# Side-chain swaps in a nanobody modelled against an Emiliania huxleyi protein

The target is a stress-response A/B barrel domain-containing protein from Emiliania huxleyi.

Target sequence: MYVEKEIPAGFFLSREAAHDAQQLTTLATALAMPVRHIVMFGIKEGTTEAQISTLKTGLAGLKSKIPEIKSFELGFDLKLKGGQTHPAGKNRSCSWAPTFDTKEAYEVYETHEAHIEVINDCIKPIIEPGTRAAIQYEMEE

Starting nanobody, numbered sequentially along the chain: DVQLQASGGGSVQAGGSLRLSCVASQNLDDDTILGWYRQVPGSQRERVALIYFAGTTPAGSVEGRFTISRDNAKNSIYLQMNNLKPEDSAVYYCRAFDDGDYWGQGTQVTVSS

Every structure here is computed, and every verdict on binding is a prediction from the modelled interface, not a measurement.

## 1. Y52I, T56R and F97Y

Together, Y52I and T56R in CDR2 and F97Y in CDR3 rank lower than the starting nanobody, which remains the parent. Tyr52 rests against the target's Ile116 and Ile119, whereas the smaller Ile52 reaches only Ile119. Arg56 forms a salt bridge with target Glu110 but approaches the like-charged Arg132. The ring at 97 leaves target Lys124 and Pro125 for Ile116, Glu117 and Asn120. The nanobody also docks differently, so no single swap can be blamed.

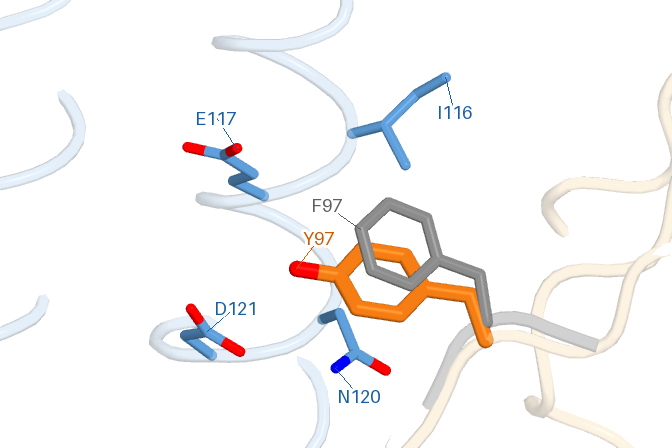
F97Y near target Ile116, Glu117, Asn120 and Asp121, with the parent overlaid on the new pose (old side chain gray, new orange, target blue). The close-ups each come from a single predicted structure, whose polar contacts are dashed; some don't hold up in repeat predictions, and the text doesn't count them.

## 2. D31W

D31W, in CDR1, is predicted to be strongly deleterious. In the parent, Asp31 pairs with target Arg132 and makes a backbone hydrogen bond to Lys124. With tryptophan, no reliable complex emerges, plausibly because a bulky neutral ring suits this basic patch poorly. Asp31 stays.

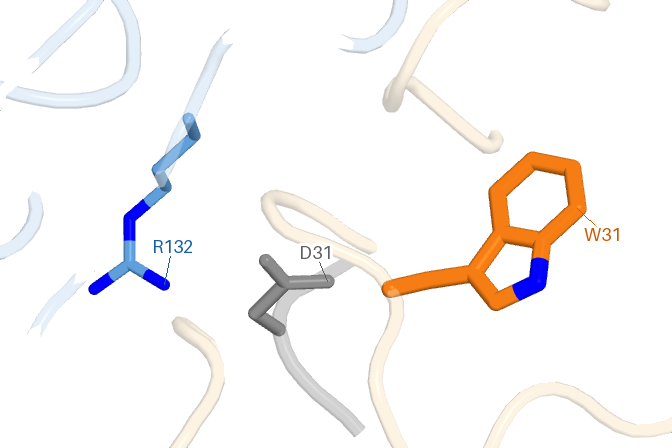
D31W overlaid on the parent's pose, beside target Arg132.

## 3. F97L

The CDR3 swap F97L ranks far lower and is discarded. Phe97 lies against target Lys124 and Pro125, and the leucine variant cannot be placed on the target with confidence. Leucine is still hydrophobic, but in this background it may not replace the ring's broad contact surface.

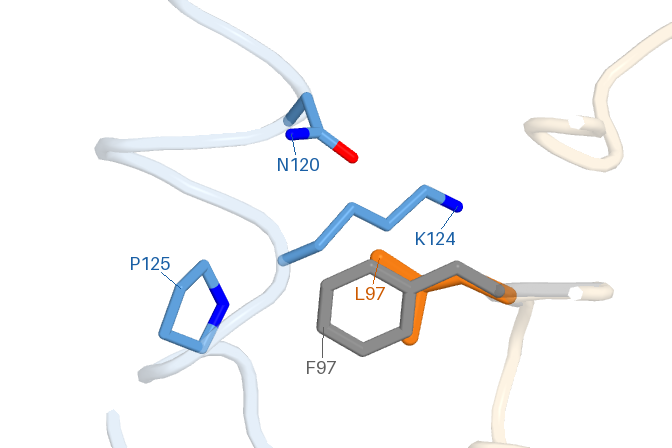
F97L overlaid on the parent's pose, with target Asn120, Lys124 and Pro125.

## 4. I33V, A54R and F97L

Combining I33V in CDR1, A54R in CDR2 and F97L improves predicted binding, and this design becomes the parent. Ile33 contacts target Ile119 and Asn120, while Val33 meets Asn120 and Lys124, the same pair that Leu97 now covers. Where Ala54 only grazes target Thr111, Arg54 forms a salt bridge with Glu110. Elsewhere, the binder's Asp99 loses its hydrogen bond to target Gly130.

The effect of F97L evidently depends on its companions. Val33 and Leu97 may fit well together, or the new charge pair may compensate; this step cannot separate the two.

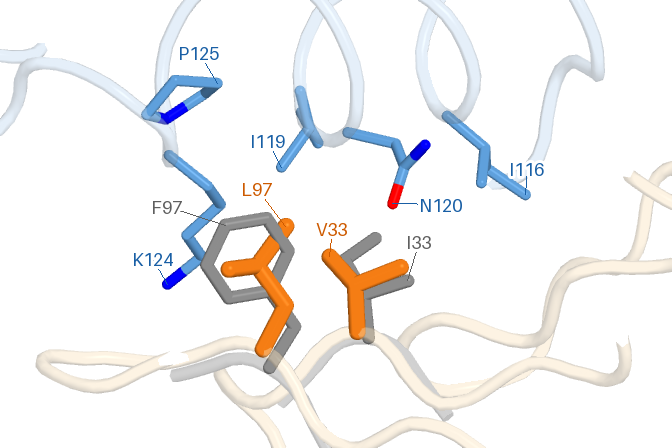
I33V and F97L with target Ile116, Ile119, Asn120, Lys124 and Pro125.

## 5. D99Y

The calculation strongly disfavors D99Y in CDR3, so the parent is unchanged. Asp99 sits against Pro129 in a target loop, and the tyrosine variant yields no trustworthy pose. A short polar side chain may suit this loop better, although the one lost contact hardly explains so large an effect.

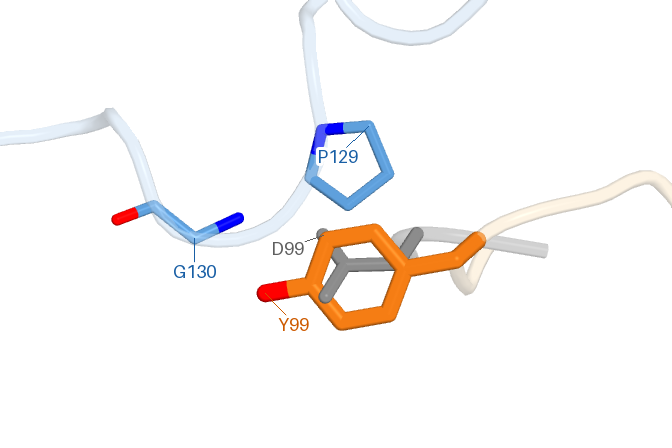
D99Y overlaid on the parent's pose, near target Pro129 and Gly130.

## 6. F53L

F53L, in CDR2, comes out ahead in the prediction and is carried forward. Both side chains lean on target Glu110, so the visible differences lie elsewhere. The binder's Asp31 gains packing against Arg132, Val33 reaches Ile119, and Asp99 recovers its hydrogen bond to the Gly130 backbone, though Arg54 loses its salt bridge. Removing the rigid ring may let the other loops settle more closely.

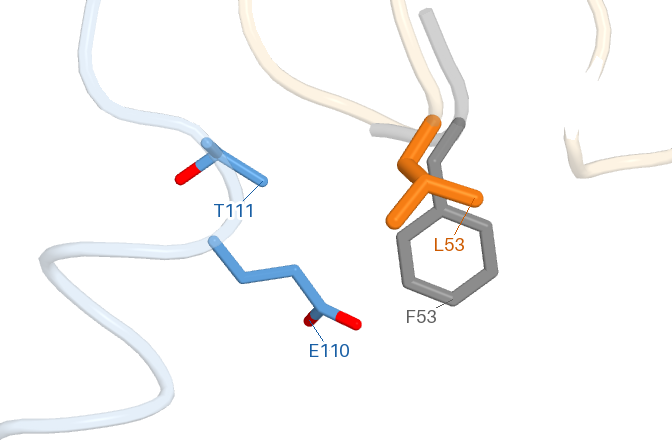
F53L beside target Glu110 and Thr111.

## 7. L97E

With L97E, predicted binding is sharply reduced. Leu97 packs against target Asn120 and Lys124, and the glutamate variant finds no dependable pose. A nearby lysine might seem to invite an acid, but the site probably needs nonpolar cover for the lysine's hydrocarbon stem, and partly burying a carboxylate is costly. Leucine is retained.

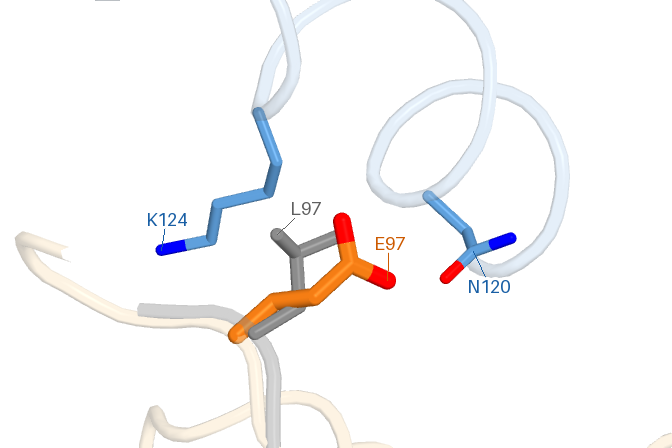
L97E overlaid on the parent's pose, with target Asn120 and Lys124.

## 8. L53N

L53N ranks lower than the parent and is dropped. Asn53 makes a hydrogen bond to target Glu110 in place of leucine's packing. Such a bond must compete with water, and here it may not repay the lost contact.

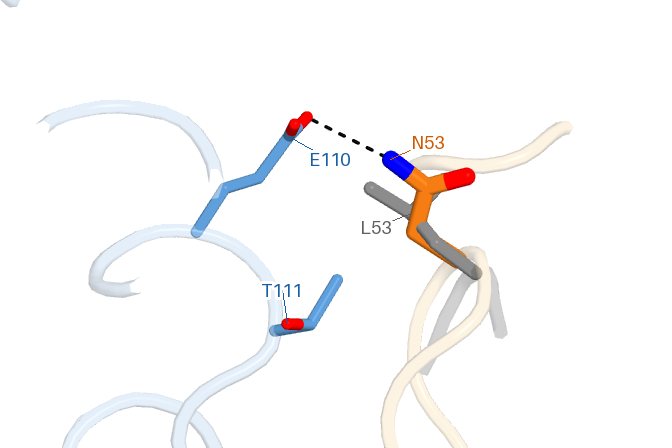
L53N beside target Glu110 and Thr111.

## 9. T32A, L53R and P58Y

T32A in CDR1, with L53R and P58Y in CDR2, is predicted to be beneficial, and all three enter the parent. Arg53 turns packing on target Glu110 into a salt bridge, despite lying near Arg132. The binder's Arg54 regains its own bridge to Glu110, and Thr57 gains a hydrogen bond to Glu117. Ala32 just brushes target Lys124, where threonine has no stable contact, and Tyr58 gives up proline's marginal contact with Glu113. Charge pairing is an attractive explanation, but no variant tests Arg53 alone.

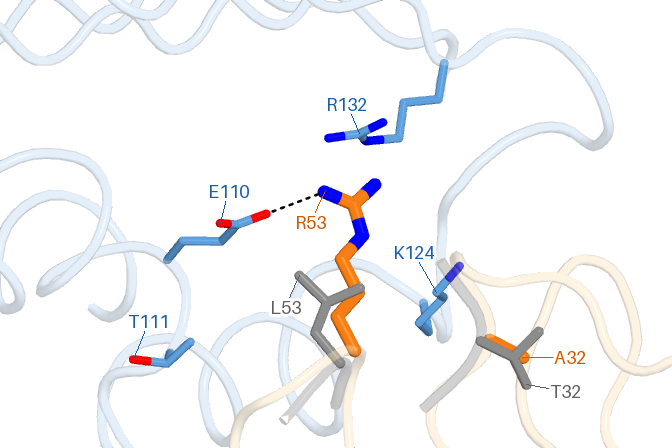
L53R and T32A with target Glu110, Thr111, Lys124 and Arg132.

## 10. G55V

The CDR2 swap G55V falls far behind in the prediction and is not kept. Valine packs against target Thr111 and Ile116, which glycine scarcely reaches. Meanwhile the binder's Asp31 loses its salt bridge and packing with Arg132, and Val33 leaves Ile119. A branched side chain may strain the loop or wedge the surfaces apart.

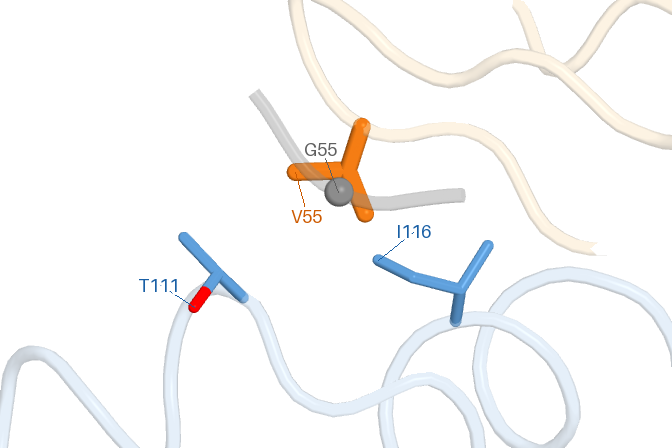
G55V with target Thr111 and Ile116.

## 11. A32E

A32E is disfavored by the calculation, and alanine stays. Although Ala32 lies near target Lys124, Glu32 makes no lasting contact with the target. The neighboring Asp31 and Val33 lose their packing on Arg132 and Ile119, respectively. Another acid in this already acidic loop may unsettle it.

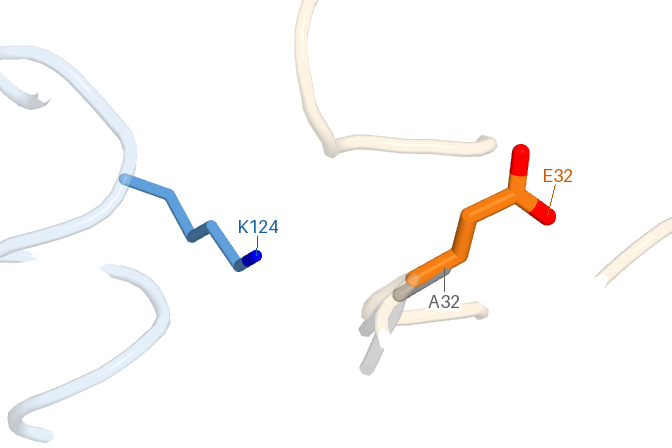
A32E near target Lys124.

## 12. V33S, D98I and D99Y

Predicted binding is reduced when V33S joins the CDR3 swaps D98I and D99Y, so the parent stands. Ser33 keeps contact with target Asn120 and adds a hydrogen bond to it, but gives up Ile119 and Lys124. Ile98 offers nothing in place of Asp98's salt bridge to Lys124. Tyr99 still touches target Pro129, exchanging the Gly130 hydrogen bond for a backbone bond to target Lys44, so tyrosine can be accommodated in this background. The binder's Arg53 also loses Glu110. These losses cannot be apportioned among the swaps.

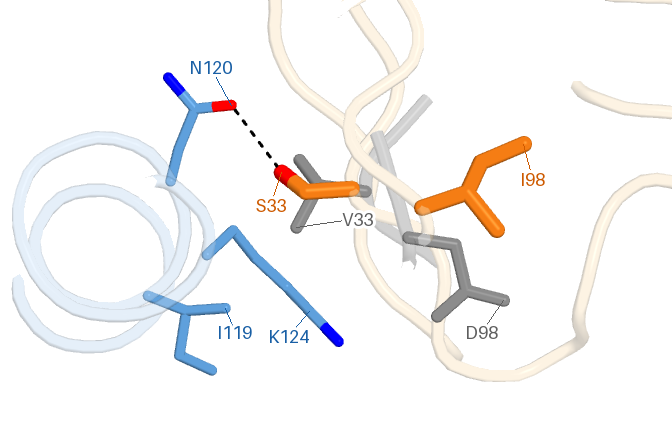
V33S and D98I with target Ile119, Asn120 and Lys124.

## 13. R53W, T56Y and T57V

The CDR2 set R53W, T56Y and T57V ranks far lower and is set aside. Trp53 lies on target Ile116 and Ile119 instead of pairing with Glu110. Tyr56 loses even threonine's faint contacts, and Val57 meets Thr111 in place of Thr57's hydrogen bonds to Glu113 and Glu117. The binder adopts another pose, perhaps because the loop has lost several polar partners for this acidic surface at once.

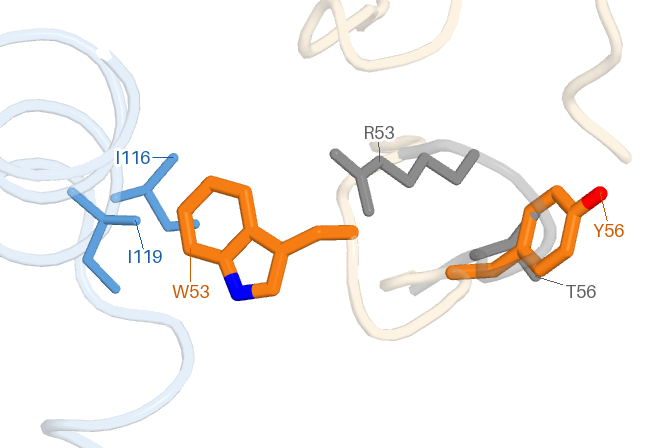
R53W and T56Y near target Ile116 and Ile119, with the parent overlaid on the new pose.

## 14. T57Y

T57Y is predicted to be neutral, and the parent keeps threonine. Tyr57 packs against target Glu113 and Glu117 instead of hydrogen bonding to them. The binder's Asp31 loses Arg132 and Val33 loses Ile119, which the ring's broader contact may offset. These same losses accompany G55V, so they are unlikely to explain that large decline by themselves.

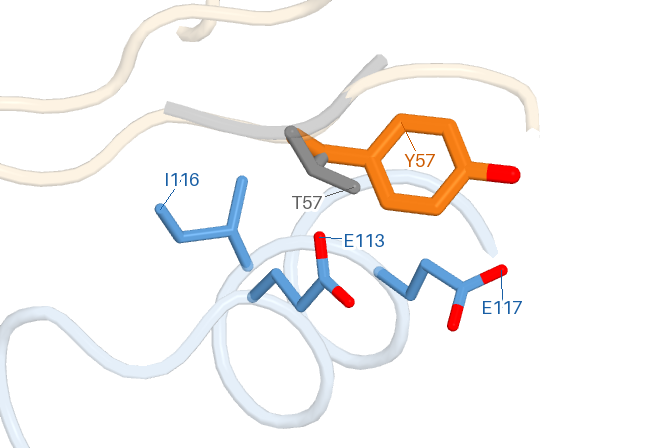
T57Y with target Glu113, Ile116 and Glu117.

## 15. G55S

G55S comes out behind in the prediction, though by less than G55V, and glycine remains. Where Gly55 makes only glancing contact, Ser55 packs on target Thr111 and Ile116 and hydrogen bonds to the Thr111 backbone. These gains do not explain the outcome. Both swaps at this position suggest that the loop needs glycine's small size or backbone freedom.

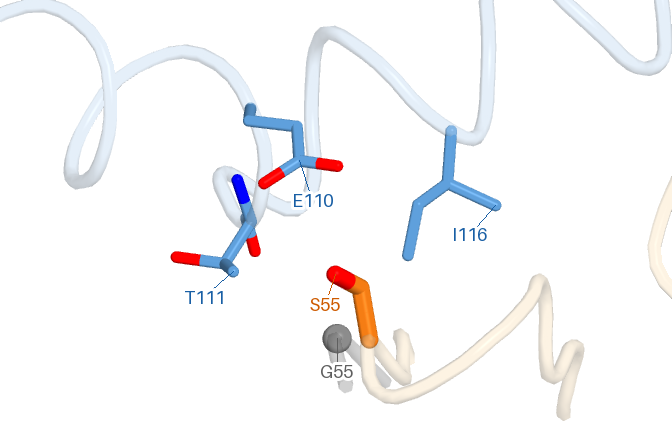
G55S with target Glu110, Thr111 and Ile116.

## The resulting design and what the target favors

The best design is that of step 9, which carries T32A, I33V, F53R, A54R, P58Y and F97L relative to the start. It ranks far higher than the starting nanobody, and its interface is predicted with confidence.

Final sequence: DVQLQASGGGSVQAGGSLRLSCVASQNLDDDAVLGWYRQVPGSQRERVALIYRRGTTYAGSVEGRFTISRDNAKNSIYLQMNNLKPEDSAVYYCRALDDGDYWGQGTQVTVSS

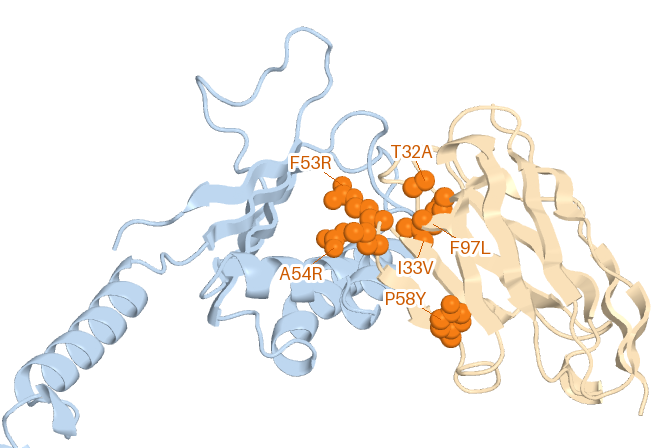
The whole final complex, with the target pale blue, the binder pale orange and side chains that differ from the start as orange spheres.

The predictions favor a nonpolar center flanked by complementary charges. At the center, the binder's Val33, Leu50, Tyr52 and Leu97 cover the target's helical Ile116, Ile119 and Asn120 and the adjoining Lys124, while framework Tyr37 hydrogen bonds to Asn120.

The target's acidic residues are met by basic or hydrogen-bonding side chains: Arg53 and Arg54 for Glu110, framework Arg47 for Asp121, and Thr57, where tyrosine is tolerated, for Glu113 and Glu117. On the other flank, the binder's Asp31 and Asp98 pair with target Lys124, Asp31 also engages Arg132, and Asp99 meets the Pro129–Gly130 loop. Several of these binder residues are never varied alone, so their roles are inferred from contacts.

The calculations argue against large aromatics at binder positions 31 and 99, glutamate at 32 or 97, asparagine at 53, and replacing Gly55 with even a small side chain. Leucine at 97 is favored only in company with other swaps, so each change is best judged in the design that will carry it.